The target was a DUF2249 domain-containing protein from Actinomycetes, possibly just one domain of it: MSTHEQIPLTETKQHACGCGCSDEGVPTLDARVIPHAIRHATVFGAFAAIPAGGSMDLIAPHNPLPLLAQLQDQFGAIDIAYLEEGPEKWTLRLTRSA

The starting binder was this nanobody: QVQLVESGGGLVQAGGSLRLSCTASGYDFDVKKMAWYRQAPGKERELVAAINYDGGPQYADSVKGRFTISRDNTKNTVSLQMDSLKPEDTAVYYCNAIIRPRGRPYYRMFWGQGTQVTVSS

Co-folded model of the target and the binder:
């Protein structure tokens, strides 16, 4: 069942091209493919690695309100951009406050 | 600045009803989603009900059939009608919203101050 649908959380072209493209080089985590039992810990661990002012993209099967609330409780205010809005795929760009 | 203002909490006997209300106040903002959470002493805060700006309501299993969430988009108000209340519904209820203020590119999550609901037997 291991597919190669997930994008490596790596710098797939993070050049200084100044492409201010808000999604270039932003790590992406697809929670839909993470087993439910470890999904929370995985998302929290990934978000913890993001420096203040930095961003990550989170893909989820639903608008993840409880998860967002918990992330905000632990890491402070989070700026949210909805890049995709369901009904089956939600992509949120989450930015930690500097 | 956006503020969430809650009302409607109080003391009620088991089997009774309460209606909570929450209004997002401020100037010219876009509300993505509004919700009610609750937190009982010694417990984690839990989602009770949520409603999308353009979607249907969602409910925790423990309140389905007894609670009804509704919104009035012209006033940016969400209400929670709570019927057939039980002592285990006793908690502080918090209004929650995902809001993008005018002129800003991003949404943020906002919380109200909470309102106490106490259900006695």
């Amino acid at each position: 069942m291991s597919t190669h649908e997930q994008i490596p959380l790596t710098e797939t072209k993070q050049h200084a091209c100044g492409c201010g493209c808000s999604d270039e080089g932003v790590p992406t985590l697809d929670a839909r493919v993470i087993p439910h039992a470890i999904r929370h810990a995985t998302v929290f661990g990934a978000f913890a690695a993001i420096p203040a002012g930095g961003s990550m993209d989170l893909i989820a099967p639903h608008n993840p309100l409880p998860l967002l609330a918990q992330l905000q409780d632990q890491f402070g205010a989070i700026d949210i951009a909805y890049l995709e809005e369901g009904p089956e795929k939600w992509t949120l760009r989450l930015t930690r406050s500097a | 600045q956006v503020q969430l203002v809650e009302s409607g909490g109080g003391l009620v006997q088991a089997g009774g009803s309460l209606r909570l209300s929450c209004t997002a106040s401020g100037y010219d903002f876009d509300v993505k989603k509004m919700a009610w959470y609750r937190q009982a002493p010694g417990k984690e805060r839990e989602l009770v009900a949520a409603i999308n700006y353009d979607g249907g309501p969602q409910y925790a299993d423990s309140v389905k059939g007894r609670f009804t969430i509704s919104r009035d988009n012209t006033k940016n108000t969400v209400s929670l009608q709570m019927d057939s209340l039980k002592p285990e519904d006793t908690a502080v209820y918090y209004c929650n919203a995902i809001i993008r203020p005018r002129g800003r590119p991003y949404y943020r999550m906002f919380w109200g101050q909470g309102t106490q609901v106490t259900v006695s037997s």

Let's begin with the site, numbering each chain sequentially rather than by an antibody scheme. The target offered a helical face, including Leu65, Leu68, Ala69, Gln72 and Asp73, beside strand residues Ile78 to Tyr82 and Glu85. The nanobody met this surface mainly with CDR3, helped by CDR1 and the framework.

Every structure here was computed, and every binding verdict was calculated from those models rather than measured. Each variant was made from, and compared with, the best design so far, which I'll call the template.

## Variant 1

We started with K32D, K33L and Y106R. In CDR1, Lys32 lay against target Tyr82 and formed a salt bridge with Glu85, while Lys33 touched target Leu65. In CDR3, Tyr106 covered target Asp79, Ile80 and Ala81. With these edits, predicted binding was poorer.

Leu33 still reached target Leu65, but Asp32 only grazed target Tyr82, and Arg106 kept just target Asp79. Replacing a salt bridge with two like charges probably hurt, as may the reduced coverage of the strand.

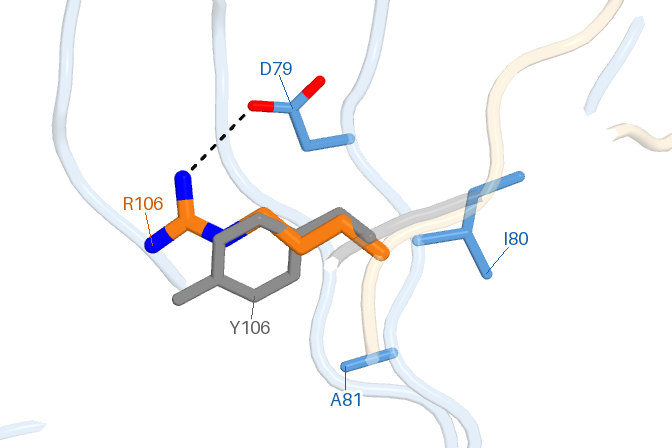
Y106R beside target Asp79, Ile80 and Ala81, with the old side chain in gray, the new one in orange and target residues in blue. These views use one predicted model apiece and draw its polar contacts as dashes; a bond that most other predictions lack is treated as absent in the text.

## Variant 2

Next came A50L, Y107T and R108Q. Ala50, in CDR2, just brushed target Leu65. Tyr107 made a backbone-to-backbone hydrogen bond with target Ile80 and rested on Ile80 and Tyr82. Arg108 lay along target Ala77 and Asp79, with a salt bridge to Asp79 and a hydrogen bond to Ser97. So edited, the binder appeared in the models to bind far less tightly.

No reliable pose emerged. Losing an aromatic ring and a positive charge together plausibly loosened CDR3 from the strand.

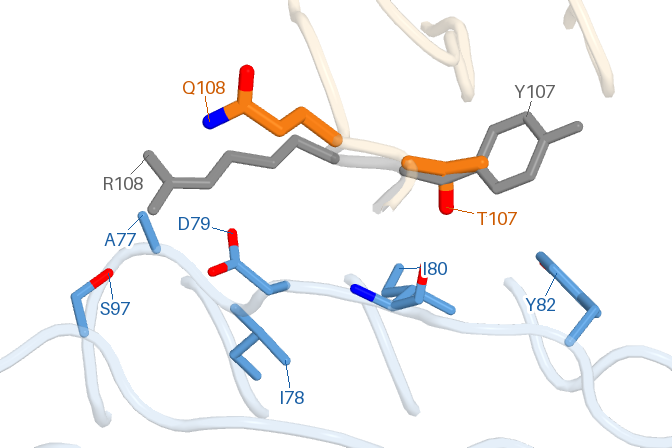
Y107T and R108Q laid onto the template's pose, near target Asp79, Ile80, Tyr82 and Ser97.

## Variant 3

K32M, I98V and Y107R changed the lysine paired with target Glu85, the CDR3 isoleucine resting on target Leu65, and the tyrosine over target Ile80 and Tyr82. Predicted binding deteriorated sharply.

The binder could not be placed with confidence. Methionine cannot form a salt bridge, valine has less reach, and arginine brings charge to a largely nonpolar patch, so any of them could have contributed.

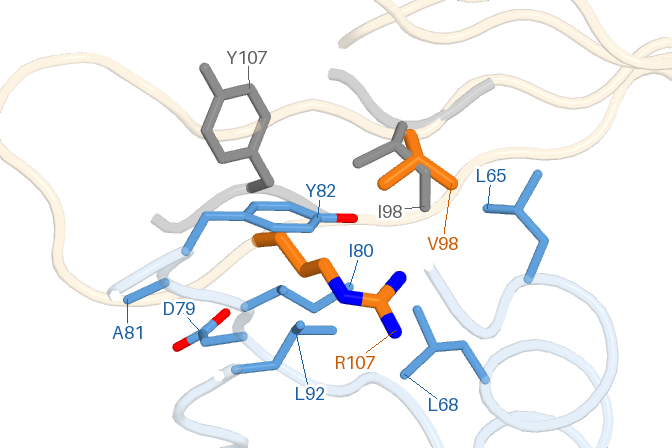
Y107R and I98V laid onto the template's pose, near target Leu65, Ile80 and Tyr82.

## Variant 4

K32R, I98S and Y107L revisited those positions, facing target Glu85, Leu65 and Ile80 respectively. Honestly, the modelled mutant looked like a big step backward.

Its position on the target was uncertain. Keeping a positive charge at 32 and a hydrophobic residue at 107 was not enough, perhaps because shape mattered too, or because serine left target Leu65 poorly covered.

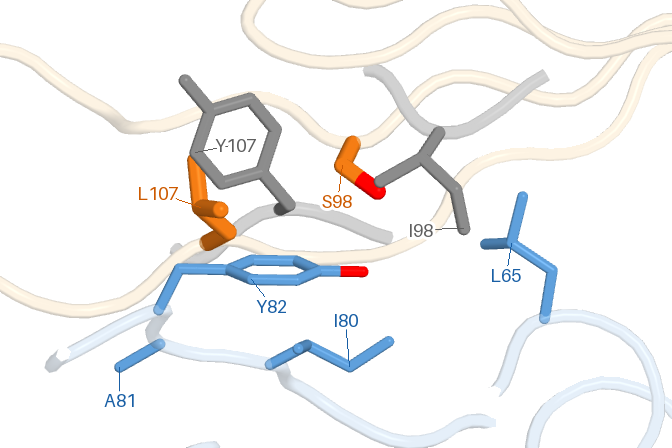
Y107L and I98S with target Leu65, Ile80, Ala81 and Tyr82.

## Variant 5

A50R and Y106L replaced the alanine skimming target Leu65 and the tyrosine spanning target Asp79 to Ala81. The computed binding verdict was unfavorable.

Yet Arg50 leaned on target Leu65 and hydrogen-bonded to the backbone of Asn63. Leu106 kept all the tyrosine's partners, and binder Met109 gained packing against target Gln72. The contacts don't explain this result.

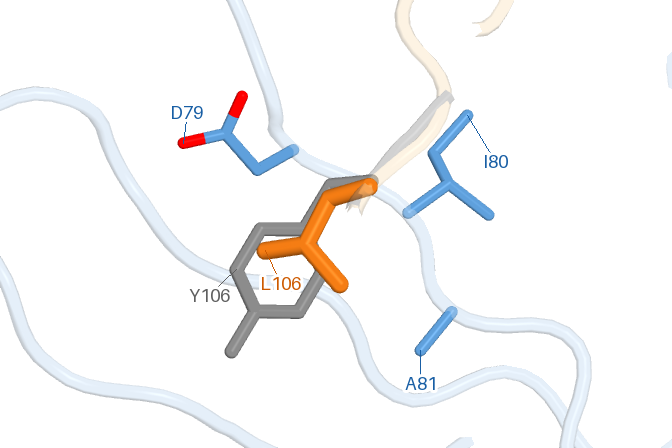
Y106L beside target Asp79, Ile80 and Ala81.

## Variant 6

Now take K33R and Y106N, where the lysine touched target Leu65 and the tyrosine lay along the target strand. For predicted binding, the pair was essentially inconsequential, and the template stayed.

Arg33 reached target Asn63 as well as Leu65, while Asn106 held target Asp79 and Ile80 but lost Ala81. Binder Tyr37 picked up target Ala69, and Arg108 lost its hydrogen bond to target Ser97. Gains and losses may have cancelled, and a ring at 106 seemed dispensable in this combination.

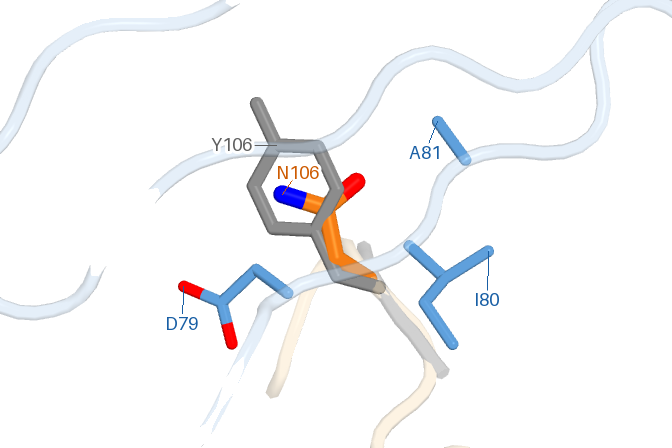
Y106N beside target Asp79, Ile80 and Ala81.

## Variant 7

K32T and A50M altered the lysine contacting target Tyr82 and Glu85, and the alanine at the edge of target Leu65. With both made, binding was expected to be poorer.

Met50 settled against target Leu65 and Lys33 gained target Asn63, but Thr32 made no lasting contact. Framework Arg45 also lost its salt bridge to target Asp73. Giving up both ion pairs probably outweighed the added packing.

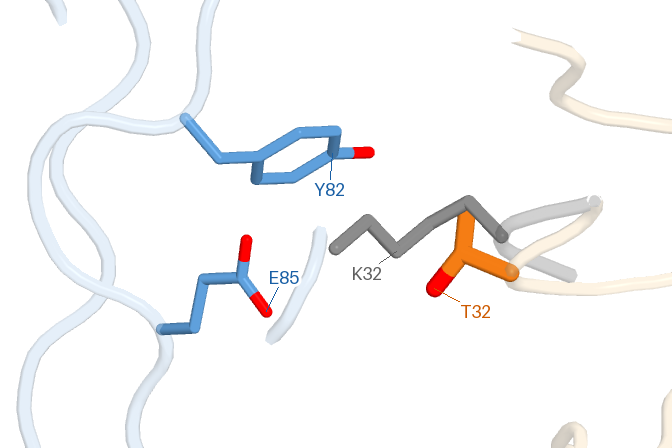
K32T with target Tyr82 and Glu85.

## Variant 8

I98W, Y106M and M109L all fell in CDR3. Ile98 touched target Leu65, and Tyr106 the target strand. Met109 sat against target Leu68 and Ala69, with a backbone hydrogen bond to Gln72. With these edits, the binder was predicted to bind much less tightly.

There was no dependable pose. All three replacements were hydrophobic, so I suspect shape: bulky tryptophan or branched leucine may have fitted the helix poorly.

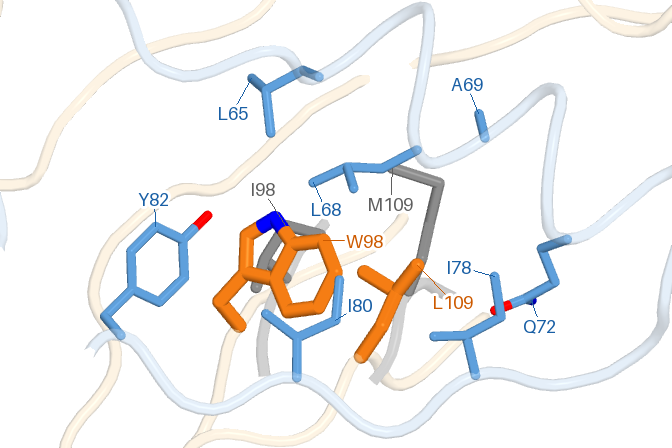
I98W and M109L with target Leu65, Leu68, Ala69 and Gln72.

## Variant 9

R108Y and M109K replaced the arginine paired with target Asp79 and the methionine on target Leu68 and Ala69. Modelled binding deteriorated severely.

The prediction settled on no convincing arrangement. A likely reading is that charge was removed where the target had an acid and added where it was nonpolar.

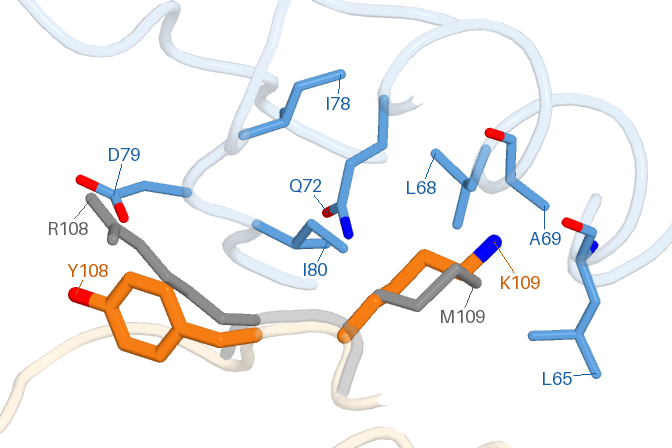
M109K and R108Y laid onto the template's pose, near target Leu68, Ala69, Gln72 and Asp79.

## Variant 10

A50M, I98G and Y106I changed two residues around target Leu65, along with the tyrosine over target Asp79 to Ala81. In the predictions, this mutant looked like a major step backward.

It had no trustworthy pose. Since A50M had retained one in variant 7, suspicion fell more on the other edits, particularly glycine, which removes a packing side chain and loosens the backbone.

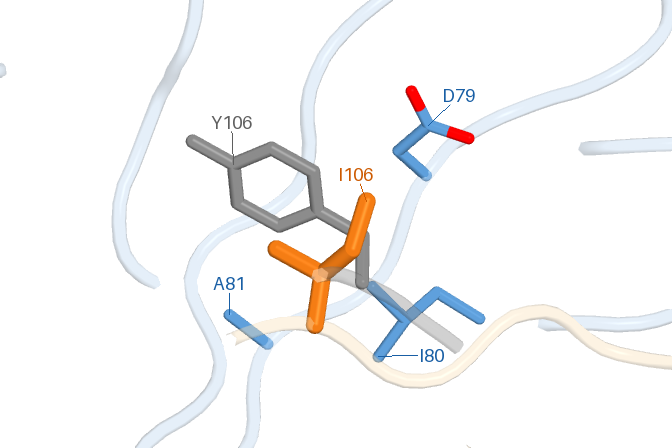
Y106I beside target Asp79, Ile80 and Ala81.

## Variant 11

Y106L, Y107W and M109Q replaced both tyrosines along the target strand and the methionine against the target helix. The predicted verdict was strongly unfavorable.

The binding mode was unresolved, although Y106L had been compatible with one in variant 5. Tryptophan may have been too large, or glutamine too polar for target Leu68 and Ala69.

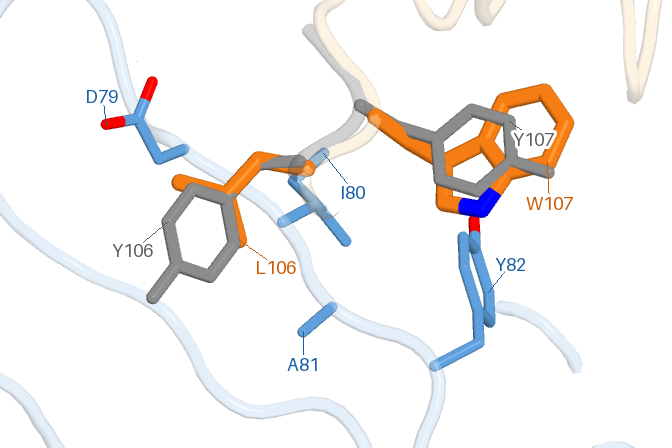
Y106L and Y107W laid onto the template's pose, near target Asp79, Ile80, Ala81 and Tyr82.

## Variant 12

R108Y and M109Y put rings where arginine had met target Asp79 and methionine had met target Leu68 and Ala69. For computed binding, this was very harmful.

No confident complex resulted. Because R108Y was shared with variant 9, the missing salt bridge could underlie both outcomes, though a rigid ring at 109 might also have crowded the helix.

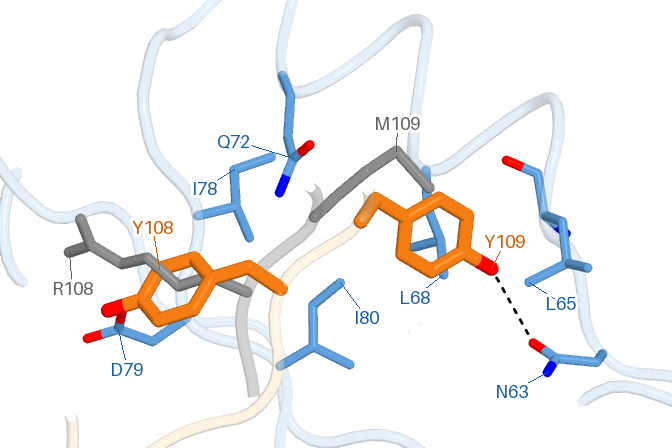
M109Y and R108Y with target Leu65, Leu68, Gln72 and Asp79.

## Variant 13

Y106T and M109W changed the tyrosine on target Asp79 to Ala81 and the methionine on target Leu68 and Ala69. With these edits, predicted binding was far poorer.

The binder's placement was unreliable, even with Arg108 intact. Position 106 had accepted a small polar residue in variant 6, so tryptophan's bulk seemed the likelier problem.

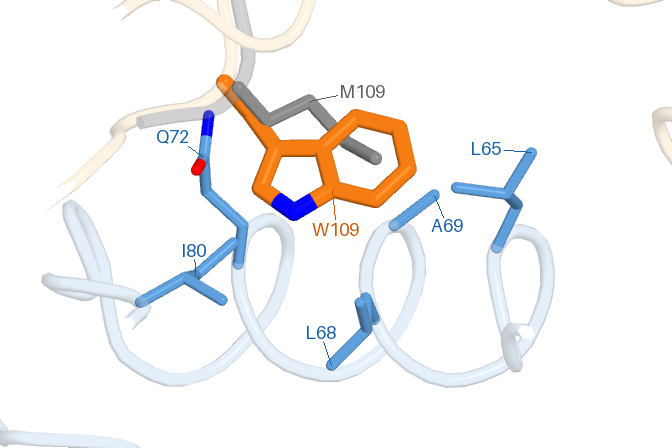
M109W with target Leu65, Leu68, Ala69 and Gln72.

## Variant 14

Y106L and Y107R replaced the neighboring tyrosines that together covered target Asp79 through Tyr82. The modelled binder appeared to bind far less tightly.

Again the pose was uncertain. Comparison with variant 5, which had Y106L and still docked, pointed toward Y107R. Arginine probably substituted poorly for a ring lying across target Ile80 and Tyr82.

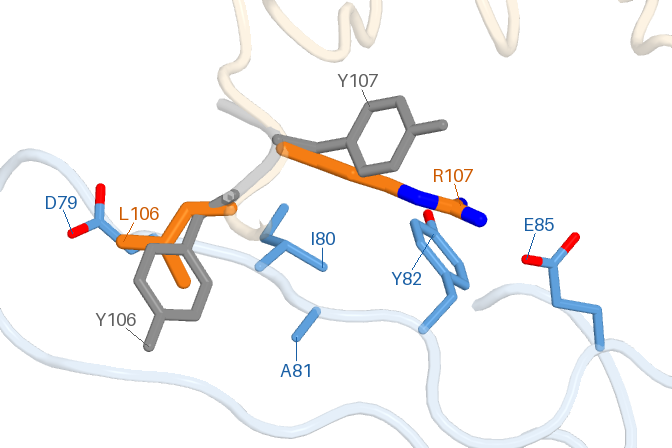
Y107R and Y106L laid onto the template's pose, near target Asp79, Ile80, Ala81 and Tyr82.

## Variant 15

Then came D28G, K33I and D54G. Asp28 in CDR1 and Asp54 in CDR2 had no steady target contacts, while Lys33 touched target Leu65. Predicted binding improved greatly, and this variant became the template.

Ile33 rested on the same leucine, and neither glycine engaged the target. Isoleucine may suit that nonpolar spot better than a charged lysine, although leucine there had not rescued variant 1. Removing two aspartates might also have eased repulsion from an acidic site or altered the loops. We can't credit any one edit.

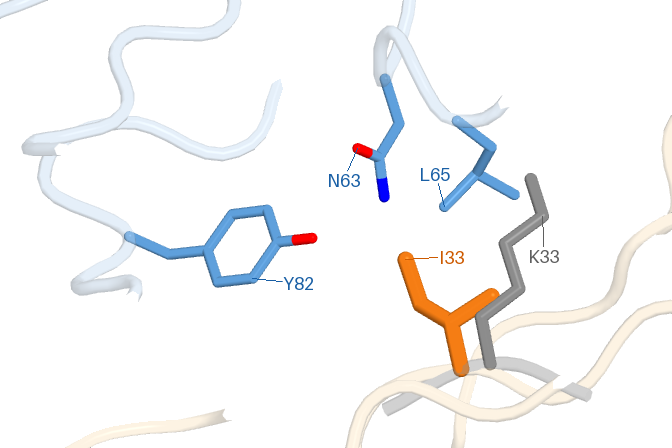
K33I with target Asn63, Leu65 and Tyr82.

## Variant 16

On the new template, K32R, R108T and M109V replaced the partners of target Glu85 and Asp79 and the methionine against the target helix. By prediction, this mutant was a long step backward.

No credible pose remained. Threonine cannot supply the salt bridge, and valine lacks methionine's reach, so CDR3 may have lost its hold on strand and helix together.

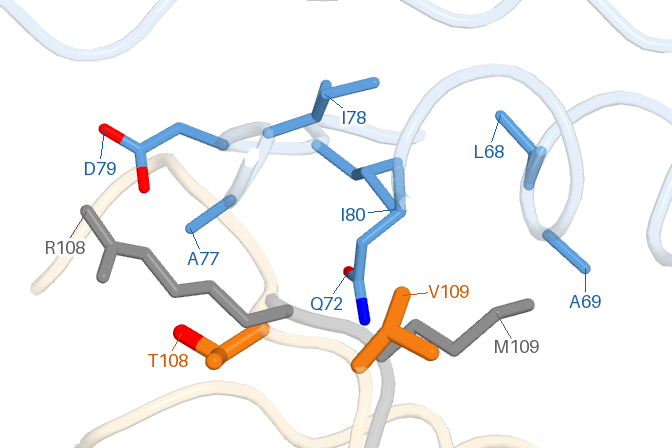
M109V and R108T laid onto the template's pose, near target Leu68, Ala69, Gln72 and Asp79.

## Variant 17

F29I and D30N changed two CDR1 residues, neither in sustained contact with the target. The computed verdict was favorable, and both edits were carried into the template.

Neither new residue made steady contact either, so contacts offered no explanation. The loop may have been better arranged, or dropping another negative charge may have helped.

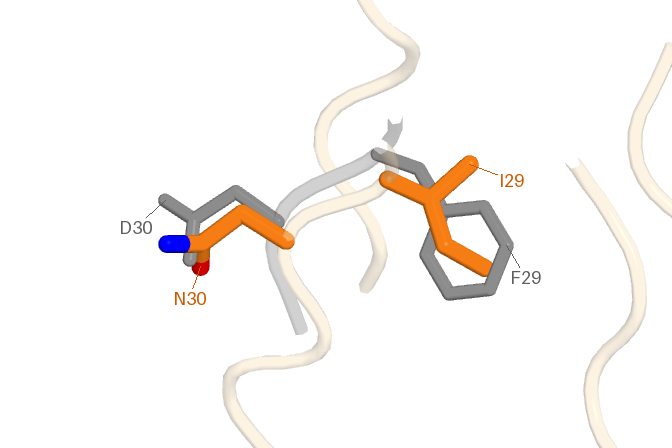
F29I and D30N, with no target residue close enough to be drawn.

## Variant 18

K32R, I98T and Y107Q changed the lysine on target Tyr82 and Glu85, the isoleucine on target Leu65, and the tyrosine bonded to target Ile80 and resting on Tyr82. For predicted binding, the combination was harmful.

Gln107 preserved both the backbone bond and the contact with target Tyr82. However, Arg32 had no steady partner, and Thr98 only grazed target Leu65, which Met109 now also touched. The lost salt bridge and thinner packing were plausible causes. Notice that keeping the charge at 32 did not keep its pairing.

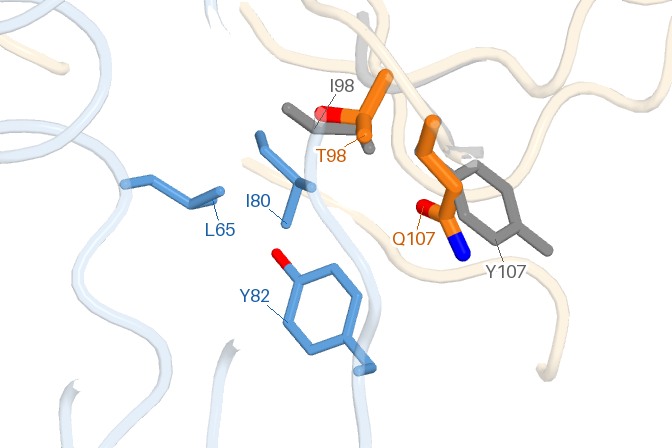
Y107Q and I98T with target Leu65, Ile80 and Tyr82.

## What the predictions favor

The best design overall was variant 17, carrying D28G, F29I, D30N, K33I and D54G. It had a confidently modelled interface and was predicted to bind far better than the starting nanobody.

Its sequence was: QVQLVESGGGLVQAGGSLRLSCTASGYGINVKIMAWYRQAPGKERELVAAINYGGGPQYADSVKGRFTISRDNTKNTVSLQMDSLKPEDTAVYYCNAIIRPRGRPYYRMFWGQGTQVTVSS

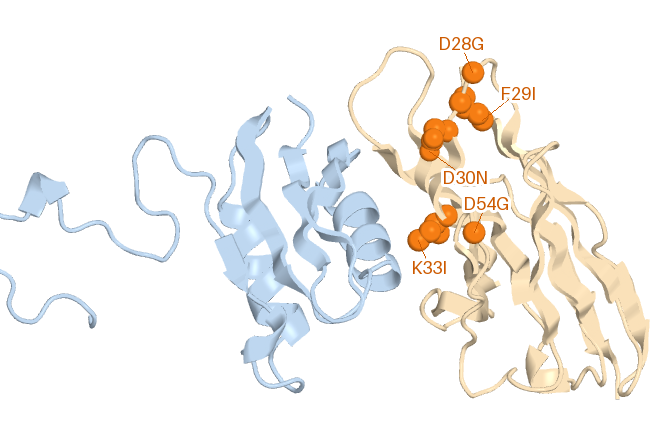
The whole final complex, with the target in pale blue, the binder in pale orange and side chains that differ from the start as orange spheres.

So what did this target want? Edits always came in groups, so these preferences are inferences. On the helix, the predictions favored moderately sized nonpolar side chains: binder Ile33 and Ile98 on target Leu65, and flexible Met109 on target Leu68 and Ala69. The framework added Leu47 on target Pro66, Trp111 and Tyr37 on target Ala69, and a hydrogen bond from Tyr37 to the backbone of target Leu65.

Along the strand, they favored Tyr107, bonded backbone to backbone with target Ile80 and resting on Tyr82. Binder Tyr106 covered target Asp79 to Ala81 but seemed more replaceable. Each target acid had a positive partner on the binder: Arg45 for Asp73, Arg108 for Asp79 and Lys32 for Glu85.

The models argued against enlarging the binder's Ala50 or replacing its Lys32, Ile98, Tyr107, Arg108 or Met109, even with similar residues, since every variant that did so fell behind. They favored keeping that core, with nonpolar cover for target Leu65 and fewer unpaired acids in the surrounding binder loops.